# Side-chain swaps in a minibinder against CheW

The target is the chemotaxis protein CheW: MSRQLITFQLGDQILGVDIMAIREIRAWSPATPLPNVPAHVRGVVNLRGVVLPVLDLRHRLGWGVTDPSARHVIIVVRIGEQLQGLIVDAVNDIVTIPPEAMQPLPDMGDATAAHYLEGLATIEQRLILILALDRLTDSVTLTAEAA

The starting design is a minibinder of 94 residues: GLEKIVKKLRKKGYGVLMNFFTDEDMDFEMLFLLIEVDADDEDFDDKELEKVAKKIIKEVEKMGKKVVKKKMAAGVQEDEGKTRYILHLKAKLQ

The site on CheW is built mostly from strands, including the stretches R23 to A27 and A90 to I94. Beside them lie the helical residues I19 and M20 and a loop running from A70 to H72. Nonpolar side chains such as I25, V73 and V91 are mixed with charged ones such as E24, R78 and D93.

All structures and binding effects here are computed rather than measured, and the predictions may be mistaken. Each candidate carries one swap and is compared with the current lead, the best design up to that point.

## L17V

For the L17V variant, the interface with CheW is predicted to hold better than that of the starting design. The start has no reliable bound pose, whereas this candidate settles into one, with V17, on the binder's first strand, resting against the target's E24.

Valine is shorter than leucine, and its branched beta carbon suits a strand. Either property could help, though there are no earlier contacts to compare. L17V is carried forward in the current lead.

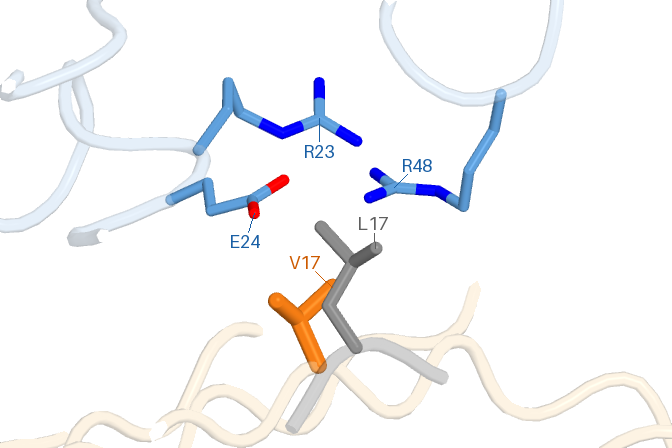
L17V near CheW's R23, E24 and R48, with the old side chain in gray, the new one in orange and target residues in blue. These views use one predicted model apiece and draw its polar contacts as dashes; the text goes by what most predictions agree on, which may be fewer bonds.

## H88L

H88L on the binder brings predicted binding down relative to the current lead. On the fourth strand, H88 lies against the target's I19 and hydrogen-bonds to the backbone of I19 and I22. Leucine touches the target's I6, I19 and I94, but its side chain cannot form hydrogen bonds. Elsewhere, the binder's F21 gains contact with CheW's R26, while the binder's E24 and M26 let go of CheW's R71.

The added nonpolar contact apparently does not repay the lost polar bonds. Histidine stays.

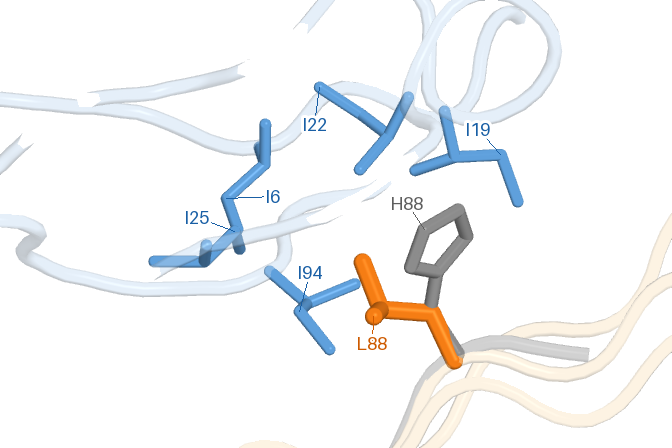
H88L among CheW's I6, I19, I22, I25 and I94.

## I86F

Binding after I86F is expected to be far weaker. I86, also on the fourth strand, rests against the target's M20, and with phenylalanine in its place the model finds no dependable pose. The larger, rigid ring may be hard to accommodate in this particular lead, although no new contacts are available to confirm that. The swap is dropped.

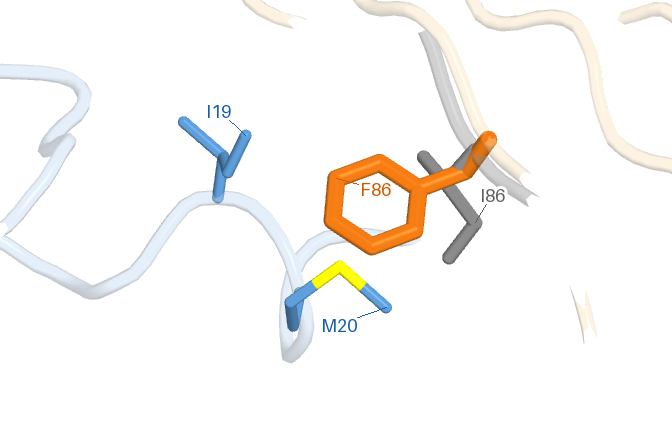
I86F laid onto the earlier design's pose, beside CheW's I19 and M20.

## V17R

The V17R variant is modelled as binding CheW far worse. Valine's contact with the target's E24 gives way to a complex with no well-defined arrangement.

Arginine might seem a natural partner for that glutamate, but the target's R23 and R48 are also nearby. Since valine outperforms both leucine and arginine, the simplest inference is that the position favors a compact side chain, with charge repulsion a possible further cost. V17 remains.

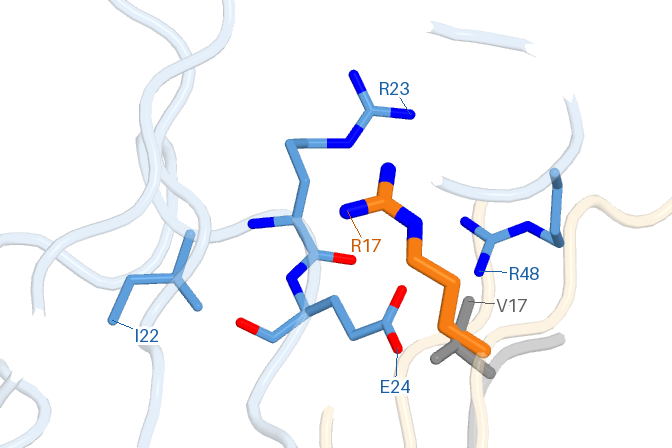
V17R laid onto the earlier design's pose, with CheW's I22, R23, E24 and R48.

## E36P

With E36P, computed binding falls far below that of the current lead. E36, on the binder's second strand, forms a salt bridge with the target's R23, and the proline candidate cannot be placed with confidence.

Proline removes the negative charge, but it also lacks a backbone amide hydrogen and tends to disrupt strand pairing. This swap cannot separate the two effects, and it is set aside.

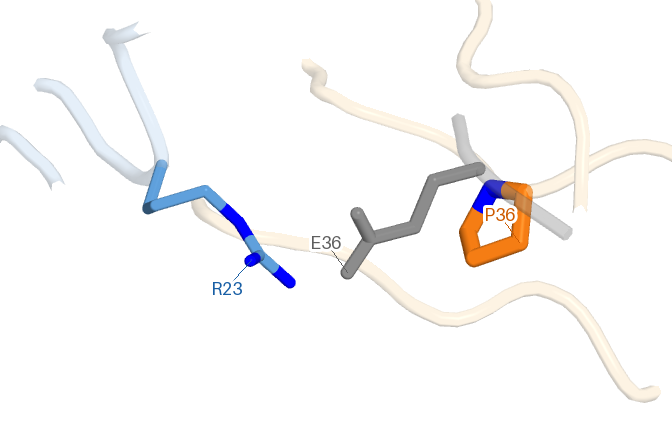
E36P laid onto the earlier design's pose, next to CheW's R23.

## L89F

Predicted binding after L89F is weaker. Neither leucine nor phenylalanine at this fourth-strand position keeps up any contact with CheW, yet the interface shifts. At the target's R71, the binder's E24 trades a backbone hydrogen bond for simple packing, and its M26 loses contact. The binder's Q77 gains a hydrogen bond to the backbone of CheW's M20, and its E80 meets CheW's R78.

These contacts do not clearly explain the decline, which may stem from altered packing within the binder. Leucine is retained.

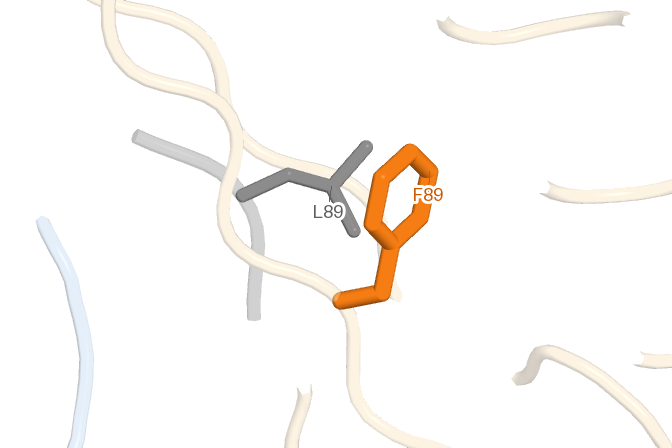
L89F with the old binder laid onto the new pose and no target residue near enough to draw.

## G75R

For the G75R variant, the interface is predicted to be far poorer. G75, on the third strand, only grazes the target's M20, and with arginine no reliable pose emerges. Glycine probably leaves room for CheW's helical segment to approach, room that a long, charged side chain would take away. The current lead is unchanged.

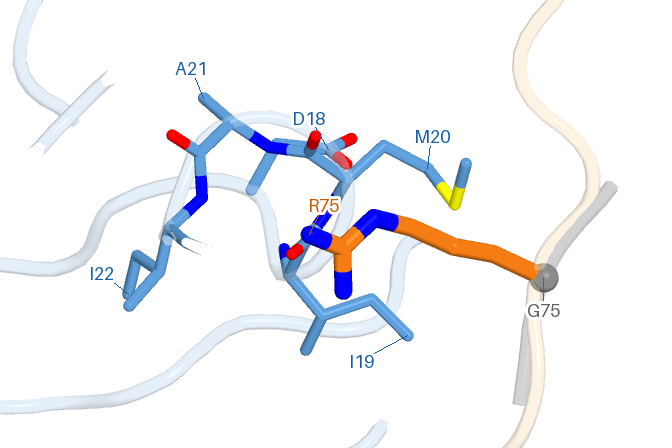
G75R laid onto the earlier design's pose, alongside CheW's D18 through I22.

## A73Y

A73Y sends expected binding sharply down from the current lead. The methyl group of A73, on the same face of the third strand as G75, sits against the target's I19. With tyrosine, the binder's placement becomes uncertain. Together with G75R, this suggests that the strand has little clearance opposite CheW's I19 and M20. Alanine stays.

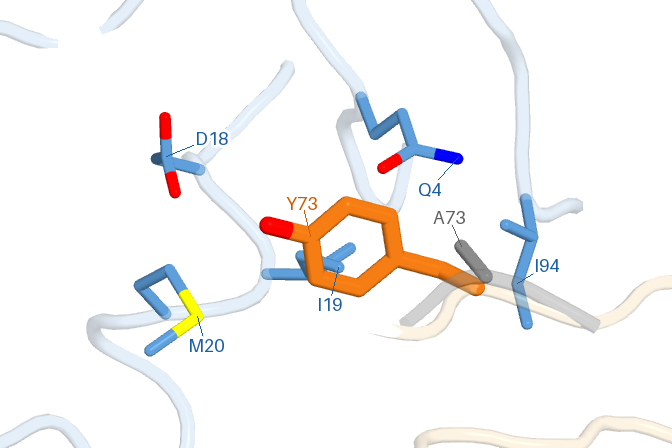
A73Y laid onto the earlier design's pose, with CheW's Q4, D18, I19, M20 and I94.

## E24Y

Binding after E24Y is predicted to be stronger. The binder's E24, a loop residue, touches the target's A90 and makes a backbone hydrogen bond to R71. Tyrosine lies against the target's D89 instead. Farther away, the binder's E80, R84 and H88 gain packing against CheW's R78, R23 and I94, respectively.

A neutral ring offers a broad surface and may suit the neighborhood of an aspartate better than another negative charge does. The distant gains suggest that the binder also adjusts its seating. E24Y joins L17V in the current lead.

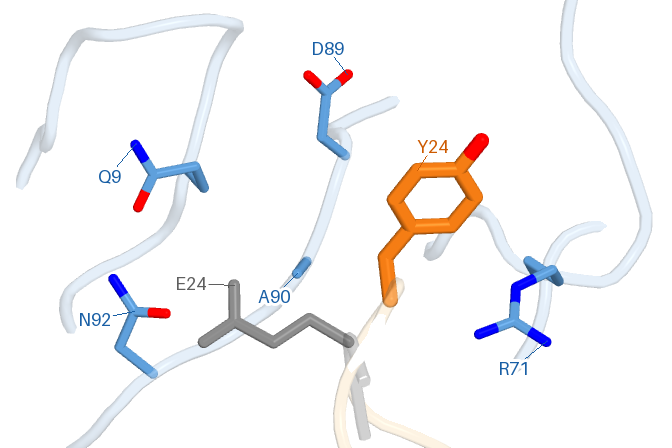
E24Y near CheW's Q9, R71, D89, A90 and N92.

## T22P

The T22P variant is computed to bind CheW far better. At the end of the first strand, T22 only brushes the target's R71, whereas proline nestles against A27, R71 and V73. The binder's N19 exchanges packing on CheW's E24 and I25 for a hydrogen bond to the I25 backbone. The binder's F32 and A73 pick up contact with CheW's R23 and I19, respectively, and its R84 no longer sits near the like charge of CheW's R78.

Where a strand gives way to a loop, proline can plausibly steady the backbone while its ring fills a partly nonpolar patch. The current lead becomes L17V/T22P/E24Y.

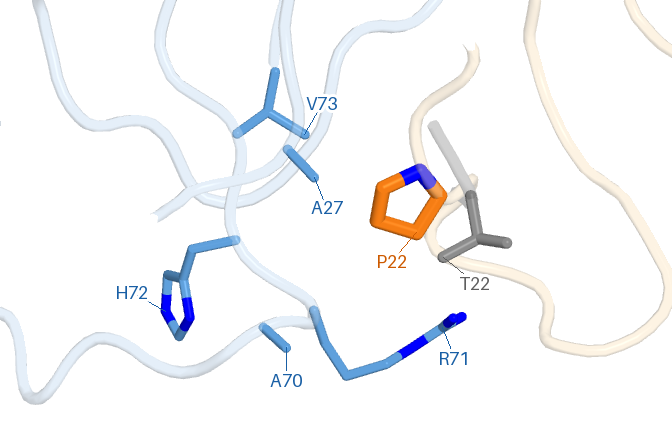
T22P beside CheW's A27, A70, R71, H72 and V73.

## I86F on L17V/T22P/E24Y

I86F on this binder leaves predicted binding about level with the current lead. I86 now rests on the target's I19, and phenylalanine reaches I19, M20 and I22. The binder's A73 gains contact with CheW's I94, but its D79 loses a salt bridge to CheW's R78.

The same swap is very costly before E24Y and T22P, so tolerance for the ring appears to depend on the rest of the interface. With no clear gain, isoleucine is kept.

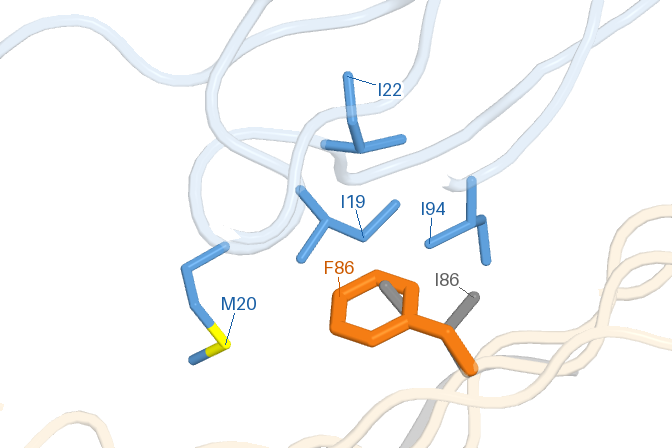
I86F with CheW's I19, M20, I22 and I94.

## K71T

Modelled binding after K71T is weaker. On the third strand, K71 lies along the target's D93 and I94, forming a salt bridge with D93 and a hydrogen bond to the I94 backbone. Threonine still touches D93 and keeps the hydrogen bond, but gives up the salt bridge and the packing on I94. Among other shifts, the binder's E80 loses its salt bridge to CheW's R23.

Lysine's reach and charge both seem useful opposite this aspartate, and it stays.

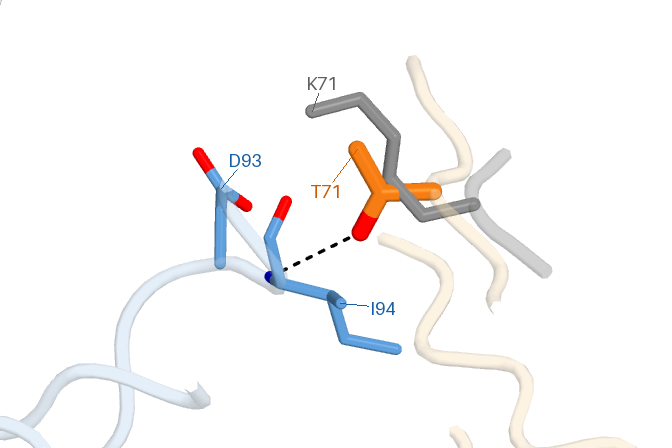
K71T opposite CheW's D93 and I94.

## Y24E

For the Y24E variant, which restores the original glutamate, the predicted interface is far weaker. Both residues touch the target's A90, so the local contact does not explain the difference. Elsewhere, the binder loses the contact of P22 with CheW's V73, the backbone hydrogen bond from D23 to CheW's R71, and the salt bridge from D79 to CheW's R78. Gains that include a salt bridge between the binder's E36 and CheW's R23 do not compensate.

Tyrosine may help position the loop and its neighboring proline. Y24 is retained.

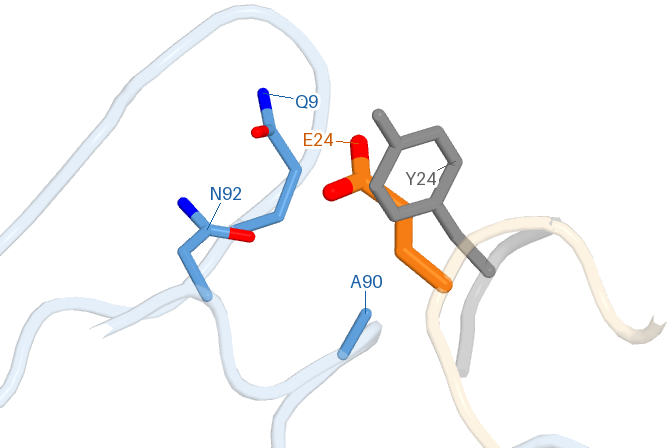
Y24E near CheW's Q9, A90 and N92.

## K71V

K71V puts computed binding far below that of the current lead. Valine touches the target's I94 but has neither lysine's interactions with D93 nor its hydrogen bond to the I94 backbone. The binder's N19 and D23 also lose their hydrogen bonds to CheW's I25 and R71.

Threonine is similar in shape, keeps the bond to I94 and costs less, which suggests that polar interactions matter here. The swap is discarded.

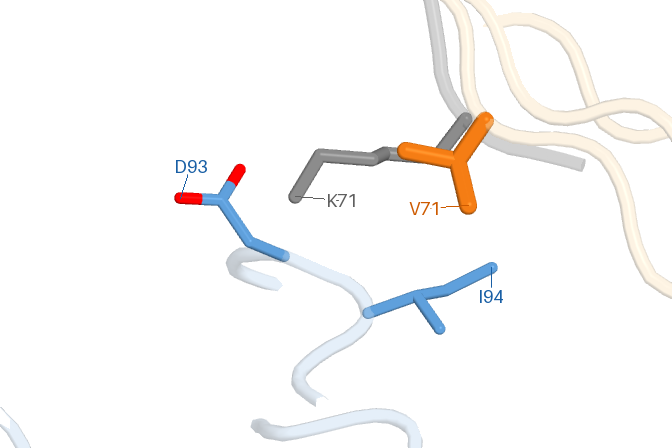
K71V opposite CheW's D93 and I94.

## P22E

Binding after P22E is expected to be far weaker. Proline's packing against the target's A27, R71 and V73 disappears, and glutamate makes no lasting contact in return, even with the arginine. Despite some gains elsewhere, the binder's F21 leaves CheW's V91, and its H88 loses a hydrogen bond to the backbone of CheW's N92.

Proline far outperforms both threonine and glutamate, consistent with a preference for a compact, rigid, nonpolar residue. P22 stays.

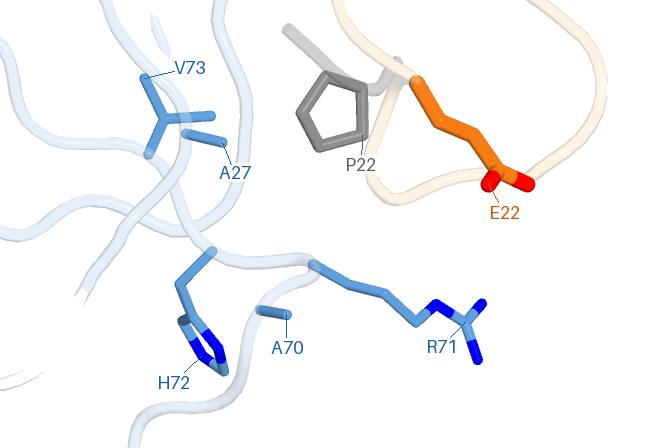
P22E beside CheW's A27, A70, R71, H72 and V73.

## The resulting design

The best design overall is L17V/T22P/E24Y, which has a confidently modelled interface and is predicted to bind far better than the start: GLEKIVKKLRKKGYGVVMNFFPDYDMDFEMLFLLIEVDADDEDFDDKELEKVAKKIIKEVEKMGKKVVKKKMAAGVQEDEGKTRYILHLKAKLQ

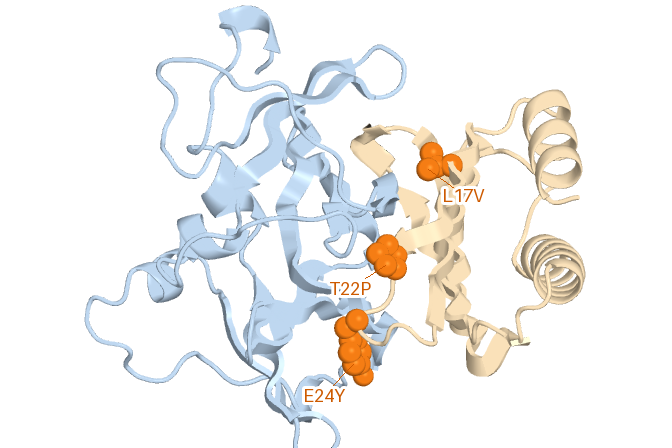
The whole final complex, with CheW in pale blue, the binder in pale orange and the L17V/T22P/E24Y side chains as orange spheres.

## What CheW asks of a binder

Along the binder's first strand and the following loop, the predictions favor compact valine at 17, proline at 22 and tyrosine at 24. Across the sheet, they favor lysine at 71, opposite CheW's D93 and I94, and histidine at 88, where it can hydrogen-bond to target backbone.

Other contacts appear in the final model but are untested by swaps. The binder's N19 hydrogen-bonds to CheW's E24 and I25, its F21 and F32 cover the surface around CheW's I25, and its D79 and E80 pair with target arginines.

The predictions argue against bulk at binder positions 17, 73 and 75, proline in the strand at 36, glutamate at 22 or 24, and purely nonpolar replacements at 71 or 88. Phenylalanine is unfavorable at 89 and at best neutral at 86, where isoleucine suffices.